Biochemist: The target is a PadR family DNA-binding transcriptional regulator from Actinomycetes, with this sequence: MLVKHGLLALLESGPMYGYQLRVAFDSATGGTWPLNIGQVYTTLSRLERDDLVAALPENEGQRPYEITAGGRDELRKWFATPVQRGDRPRDEVAIKLALAITTPGVDVAKVVMTQRTATMRTLQEYTRLKTQPGELPWLLVLDAMIFQAQAELRWLDHCEASLLRDDPRPVADTTDVEAPR

The starting minibinder has this one: SKKEKEEELFKLAMKTLYKFFKKAKKMGIEDINEPADELEKIVEAYIAAGDVEGLRKYYDNFDAKAYIKSFQ

Co-folded model of the target and the binder:
Amino acid sequence: MLVKHGLLALLESGPMYGYQLRVAFDSATGGTWPLNIGQVYTTLSRLERDDLVAALPENEGQRPYEITAGGRDELRKWFATPVQRGDRPRDEVAIKLALAITTPGVDVAKVVMTQRTATMRTLQEYTRLKTQPGELPWLLVLDAMIFQAQAELRWLDHCEASLLRDDPRPVADTTDVEAPR
Amino acid sequence: SKKEKEEELFKLAMKTLYKFFKKAKKMGIEDINEPADELEKIVEAYIAAGDVEGLRKYYDNFDAKAYIKSFQ
């Protein structure tokens, strides 16, 4: 999904070779979105099959690709369409916590602490990267990652507080305290 | 010039990687990620060293079929 539209966006400026696209994609994402050269060539082959790009004549052992009118239409639609919530990565942390709560023998407090430590390290690394010079598009992506890490830390604090209020030690032998009808 | 060296290194890297991809496609190989990644590391090492003649010799002698087969 993102690789397809990222390559189409890069080709808007003119024809490019596969290695140029890999390098340009890396530069545009500040090196934080892994994309190897094999994925670039595979994606170009699919885009060519779908008539979104066209391979130009090979020249000096290199083959340029250019975006087609169909590719421009696809790119325009993509920019005009909001990202669907279902297309975002699932929040694996939220699902992991929910399963930890319902799985016998799991130390849920330790699951929360382990995740908090990892998320704090991620936030520290992104904050460090933000001190380096960078172009606005990259800095905004980095900011999004920082906001997401901060939100997760806040959510983990909420989970910990909620788990402390949900005391599993019932009062002994008083069965009439169940919910009223 | 220094700029001309950098441009030639980038061009040779592009040609080497394309030579690999073209052969892999002709051979019907779908799982190319590992050999592609390793080849990219090789060409980028020449670029980092500024070694135009080394990369040119590597490109001229690059046997894409033999290279792909080494990853069997």
């Amino acid at each position: 999904m993102l690789v397809k539209h990222g390559l189409l966006a890069l080709l808007e400026s003119g024809p490019m070779y596969g290695y140029q696209l890999r390098v340009a994609f890396d530069s545009a994402t500040g090196g934080t979105w892994p994309l190897n050269i094999g994925q670039v060539y595979t994606t170009l082959s699919r885009l060519e099959r779908d008539d979104l790009v066209a391979a130009l004549p090979e020249n000096e052992g290199q083959r340029p690709y250019e975006i087609t009118a169909g590719g421009r239409d696809e790119l325009r639609k993509w920019f005009a369409t909001p990202v669907q919530r279902g297309d975002r990565p699932r929040d694996e942390v939220a699902i992991k916590l929910a399963l930890a709560i319902t799985t016998p023998g799991v130390d849920v407090a330790k699951v929360v602490m382990t995740q908090r430590t990892a998320t704090m390290r991620t936030l520290q690394e992104y904050t460090r990267l933000k001190t380096q010079p960078g172009e606005l598009p990259w800095l905004l992506v980095l900011d999004a990652m920082i906001f997401q890490a901060q939100a997760e830390l806040r959510w983990l604090d909420h989970c910990e507080a909620s788990l402390l209020r949900d005391d599993p030690r019932p009062v002994a032998d008083t069965t009439d305290v169940e919910a009223p009808r | 010039s220094k700029k001309e060296k950098e441009e030639e290194l980038f061009k040779l890297a592009m040609k080497t990687l394309y030579k690999f991809f073209k052969k892999a496609k002709k051979m019907g190989i779908e799982d190319i990620n590992e050999p592609a990644d390793e080849l990219e590391k090789i060409v980028e090492a020449y670029i980092a060293a500024g070694d135009v003649e080394g990369l040119r010799k590597y490109y001229d002698n690059f046997d894409a079929k033999a290279y792909i087969k080494s990853f069997q």

Structural biologist: Every structure and binding effect we discuss is a computational prediction, not a measurement.

Biochemist: Is the first candidate, Ile47Met, a poorer binder than the starting design?

Structural biologist: Yes, it is predicted to be far poorer. Ile47, on binder helix 2, only grazes target Tyr19, yet with methionine the model finds no reliable bound arrangement. So slight a contact doesn't explain so large a loss.

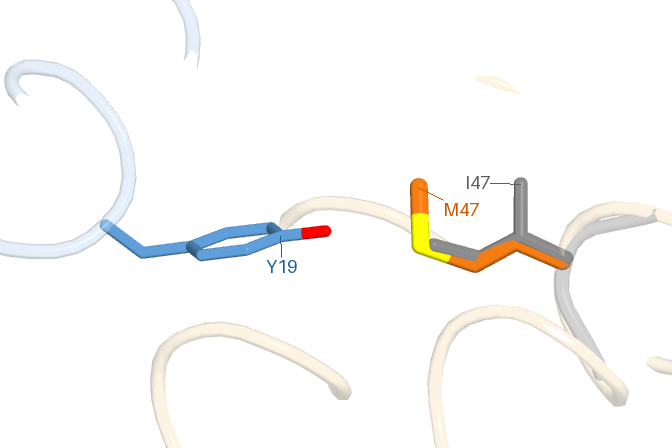
Ile47Met overlaid on the starting pose beside target Tyr19, with the old side chain gray, the new one orange and target residues blue. These views use one predicted model apiece and draw its polar contacts as dashes; the discussion ignores those that don't recur across predictions.

Biochemist: Before I put Phe10Leu on the order sheet, does it hurt binding?

Structural biologist: No, the prediction is essentially neutral, so we keep Phe10. From helix 1 it rests against target Tyr19 and Gln20. Leucine retains only Tyr19, and binder Ala13 loses its contact with that ring. A smaller hydrophobic side chain seems sufficient here.

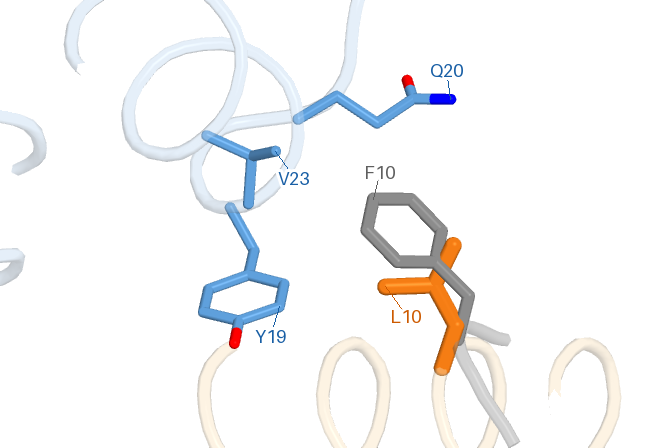
Phe10Leu with target Tyr19, Gln20 and Val23.

Biochemist: Would Leu17Ile be a step backward?

Structural biologist: No, in the model it is more like standing still, and Leu17 stays. This helix 1 leucine lies against target Tyr19, while isoleucine reaches both Tyr19 and Ile37. Either isomer appears to suit that hydrophobic patch.

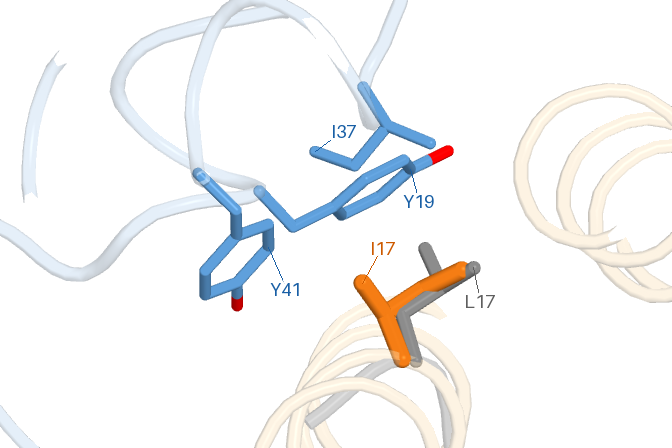
Leu17Ile with target Tyr19, Ile37 and Tyr41.

Biochemist: Is the Ile32Asn candidate a weaker or stronger partner for the target?

Structural biologist: Weaker, the prediction suggests. Ile32 on helix 2 covers target Gly38, and the asparagine version cannot be placed with confidence. Glycine leaves a bare patch on the target helix, which a nonpolar side chain probably covers better than an amide.

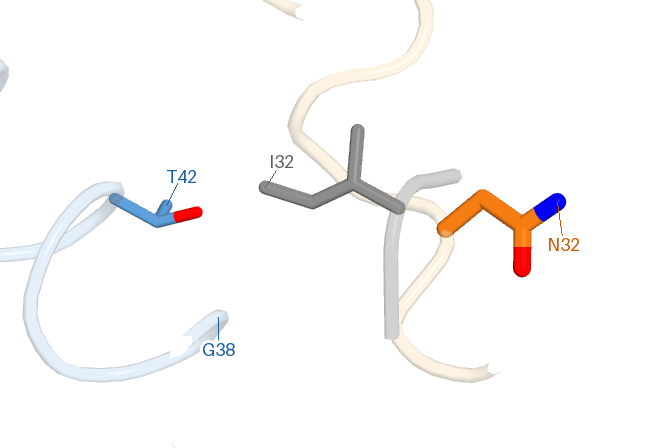
Ile32Asn overlaid on the starting pose, with target Gly38 and Thr42.

Biochemist: Does Glu40Ile bring about stronger binding than the best design so far?

Structural biologist: No, predicted binding weakens sharply. Glu40 on helix 2 forms a salt bridge with target Arg22 and also lies against Tyr19 and Ile37. With isoleucine, no convincing complex emerges. Losing the charge that pairs with Arg22 is a likely cause.

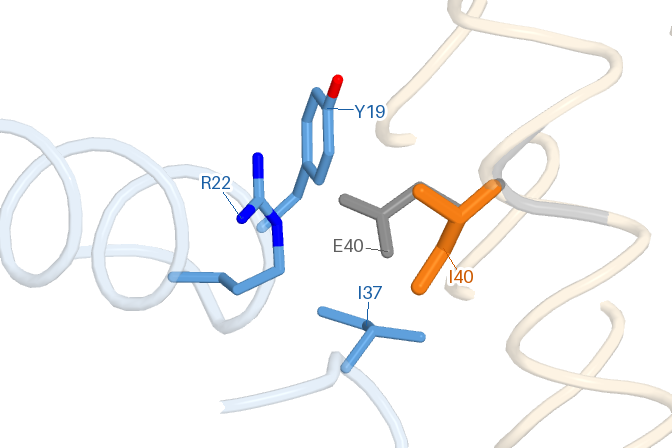
Glu40Ile overlaid on the starting pose, with target Tyr19, Arg22 and Ile37.

Biochemist: Is the Asn33Asp candidate a poorer binder?

Structural biologist: Yes, it is computed to be much poorer. Asn33 on helix 2 just brushes target Asn36, Gly38 and Gln39, and aspartate leaves the binder's placement uncertain. The shape hardly changes, so the negative charge may be responsible, but these light contacts don't show why.

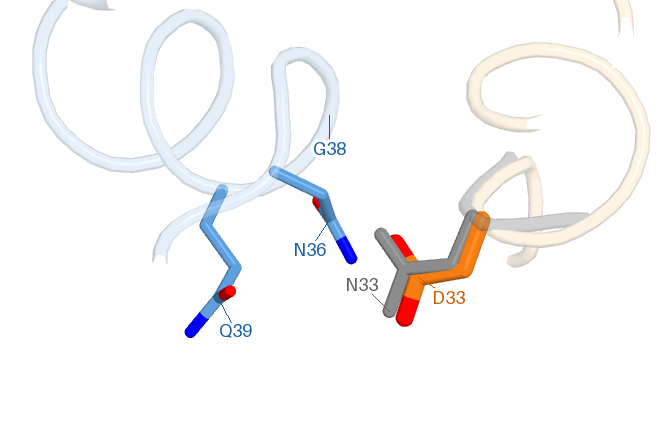
Asn33Asp overlaid on the starting pose, with target Asn36, Gly38 and Gln39.

Biochemist: If I order Met14Tyr, should I expect it to hurt binding?

Structural biologist: Yes, binding is expected to suffer badly. Met14 on helix 1 nestles among target Tyr17, Tyr19, Gln20 and Gln62. Tyrosine gives no trustworthy pose, perhaps because its rigid ring is too bulky for that space.

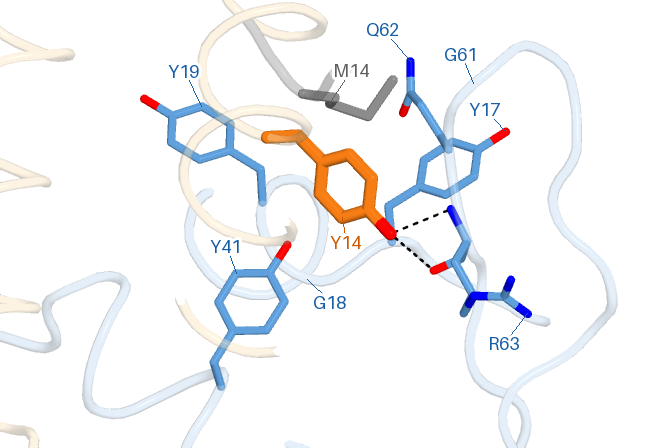
Met14Tyr with nearby target residues, including Tyr17, Tyr19, Tyr41 and Gln62.

Biochemist: Would Met14Arg set the binder back?

Structural biologist: Yes, modelled binding worsens, so the starting design remains the best design so far. The complex is too uncertain to say what replaces methionine's contacts. Arginine is flexible, but its length and positive charge may fit poorly beside target Tyr17 and Tyr19.

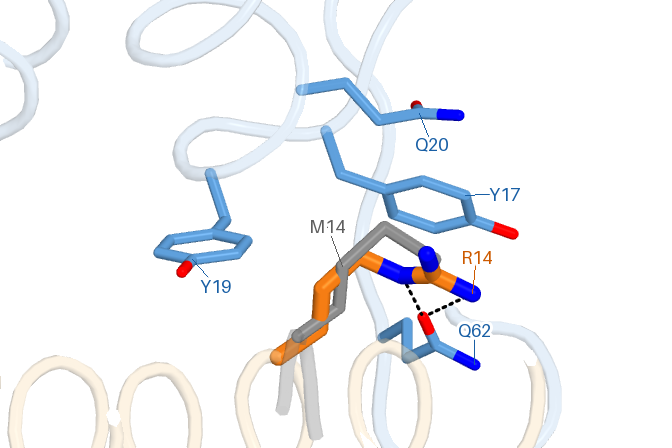
Met14Arg with target Tyr17, Tyr19, Gln20 and Gln62.

Biochemist: Does Asp37Ala make a weaker or stronger partner?

Structural biologist: Stronger, by the prediction, and we carry it forward. Asp37 on helix 2 sits against target Asn36, which alanine only skims. Meanwhile binder Leu17 gains contact with target Ile37, and binder Glu40 hydrogen bonds to that residue's backbone. Removing a carboxylate with no salt bridge to the target may let these neighbors settle closer.

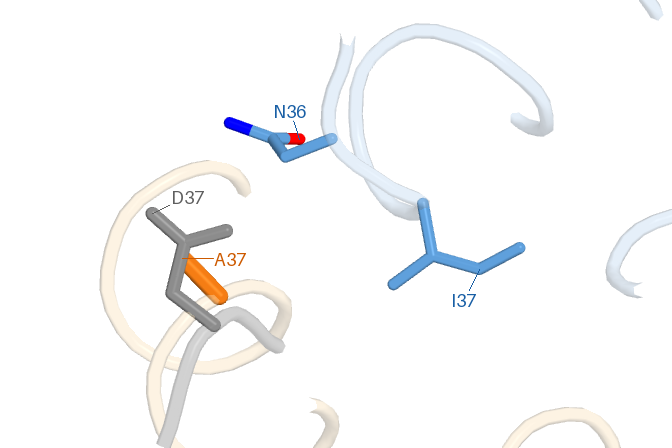
Asp37Ala with target Asn36 and Ile37.

Biochemist: Does adding Phe21Tyr give stronger binding than Asp37Ala alone?

Structural biologist: Yes, stronger binding is predicted, making Phe21Tyr/Asp37Ala the best design so far. Either ring at this helix 1 position leans on target Tyr41. The hydroxyl may suit the polar surroundings, but no new hydrogen bond appears, so the contacts leave the gain unexplained.

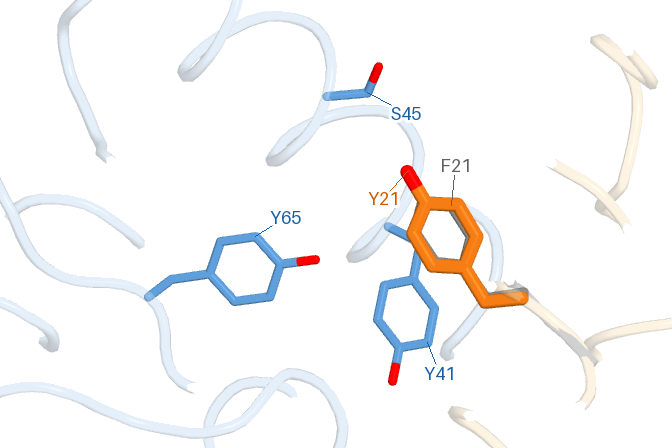
Phe21Tyr with target Tyr41, Ser45 and Tyr65.

Biochemist: Is the Met14Asp candidate a poorer binder than the best design so far?

Structural biologist: No, it is modelled as a better one, and the mutation is kept. Aspartate gives up methionine's contact with target Gln20 but still meets Tyr17, Tyr19 and Gln62, adding hydrogen bonds to Gln62 and the Tyr19 backbone. Binder Tyr18 trades packing against target Tyr41 and Gly61 for a hydrogen bond from its own backbone to Tyr41, and binder Ile47 now rests on target Tyr19. Given how tyrosine and arginine fare, I infer that this site prefers a short hydrogen bond acceptor to extra bulk.

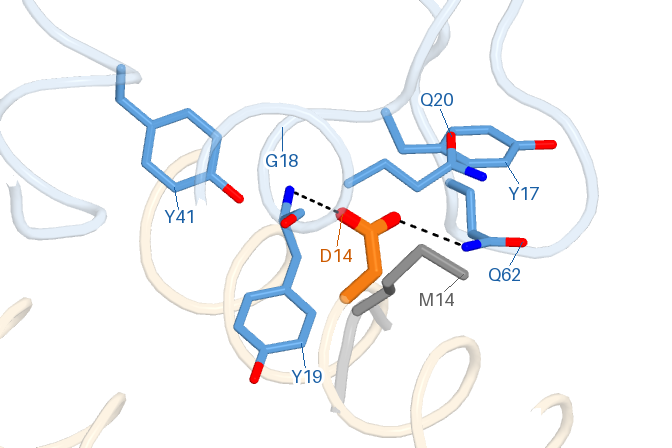
Met14Asp with nearby target residues, including Tyr17, Tyr19, Gln20 and Gln62.

Biochemist: Before Asn33Trp goes on the order sheet, does it harm binding?

Structural biologist: No, its computed effect is about neutral, so Asn33 stays. Where asparagine makes only glancing contact, tryptophan lies against target Asn36 and Gln39, and its backbone hydrogen bonds to Asn36. There seems to be room for a large ring, but little reward.

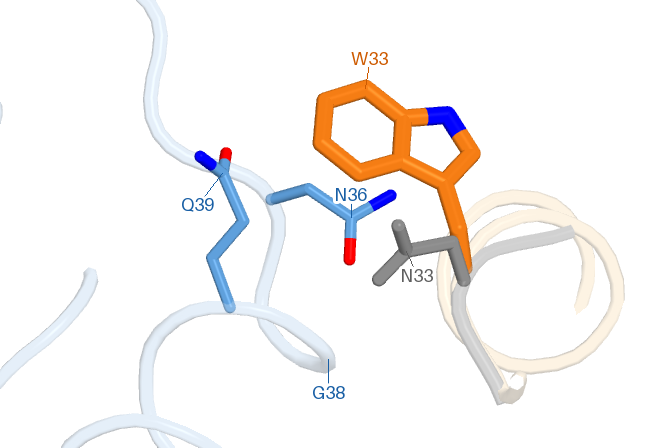
Asn33Trp with target Asn36, Gly38 and Gln39.

Biochemist: Would Asn33Tyr be a step backward?

Structural biologist: No, predicted binding stands roughly still, and again we retain asparagine. Tyrosine replaces its light touches with packing against target Gly38, Gln39 and Thr42, plus a hydrogen bond to Thr42. Those gains may merely repay the cost of displacing water from a polar surface. Across these candidates, charge appears to matter more than size at position 33.

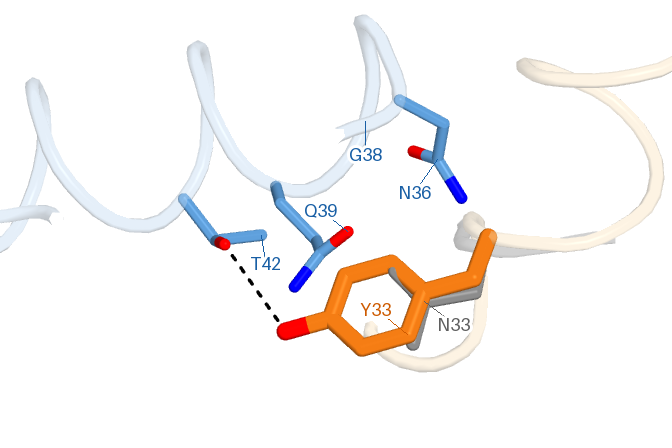
Asn33Tyr with target Asn36, Gly38, Gln39 and Thr42.

Biochemist: Is the Ala13Tyr candidate a weaker or stronger partner?

Structural biologist: Far weaker, according to the model. Ala13 on helix 1 fits against target Tyr19. Tyrosine keeps that contact, reaches target Ile37 and hydrogen bonds to Arg22, but the surrounding interface shifts. Binder Leu17 loses target Tyr19, while binder Tyr18 loses target Glu58 and swaps its backbone hydrogen bond to Tyr41 for packing. Binder Asp14 and Tyr21 gain hydrogen bonds to target Tyr41 and Ser45, respectively. The large ring probably disturbs a close fit, costing more than the new bonds return.

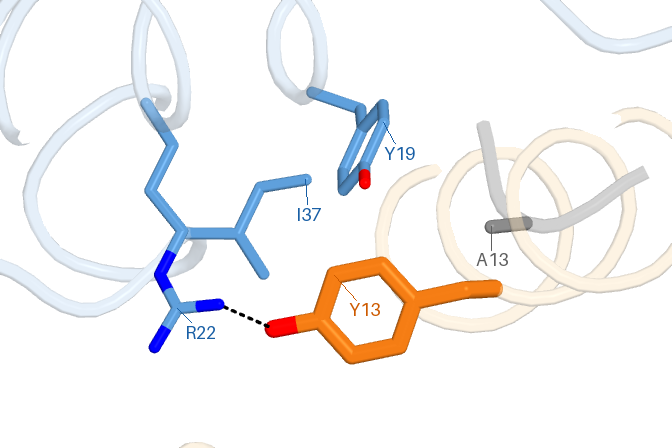
Ala13Tyr with target Tyr19, Arg22 and Ile37.

Biochemist: Does Lys15Leu bring about stronger binding?

Structural biologist: No, predicted binding about matches the best design so far, and Lys15 stays. This helix 1 lysine touches target Gln62, and leucine adds Gly61 in the same loop. Neither the charge nor the extra contact seems to count for much.

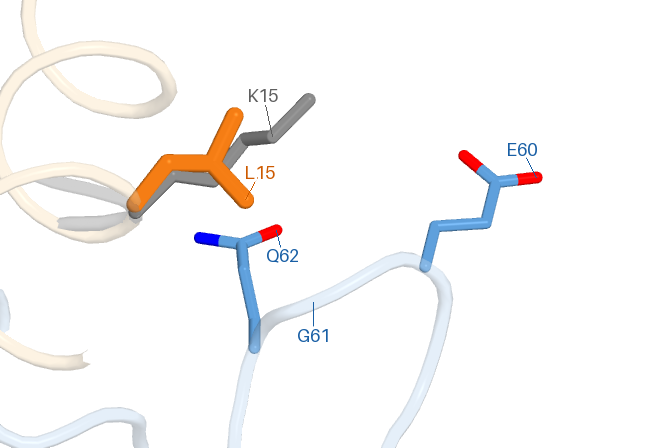
Lys15Leu with target Glu60, Gly61 and Gln62.

Biochemist: Which design is best overall?

Structural biologist: Met14Asp/Phe21Tyr/Asp37Ala, which is predicted to bind far better than the starting design. Its sequence is: SKKEKEEELFKLADKTLYKFYKKAKKMGIEDINEPAAELEKIVEAYIAAGDVEGLRKYYDNFDAKAYIKSFQ

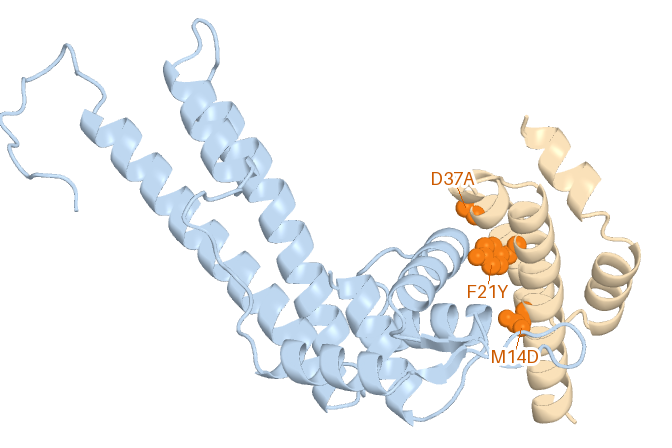
The whole final complex, with the target pale blue, the binder pale orange and the Met14Asp/Phe21Tyr/Asp37Ala side chains as orange spheres.

Biochemist: So what does this target want from a binder?

Structural biologist: The predictions favor a close fit around target Tyr19, with a small alanine at binder position 13, leucine or isoleucine at 17, isoleucine at 47, and aspartate at 14 to hydrogen bond with the Tyr19 backbone and Gln62. They also favor binder Glu40 opposite target Arg22, nonpolar Ile32 over target Gly38, tyrosine at 21 against target Tyr41, and alanine rather than aspartate at 37.

Binder Glu44, Lys11 and Lys22 form modelled salt bridges with target Arg22, Glu60 and Glu58, respectively, and binder Tyr18 hydrogen bonds to target Tyr41 and Arg63, though no mutation tests their worth. Binder positions 10 and 15 tolerate leucine, and 33 tolerates aromatic rings, without clear benefit.

On the binder, the predictions argue against bulky side chains at 13 and 14, methionine at 47, a polar amide at 32, negative charge at 33, and replacing the carboxylate at 40 with a hydrophobic group.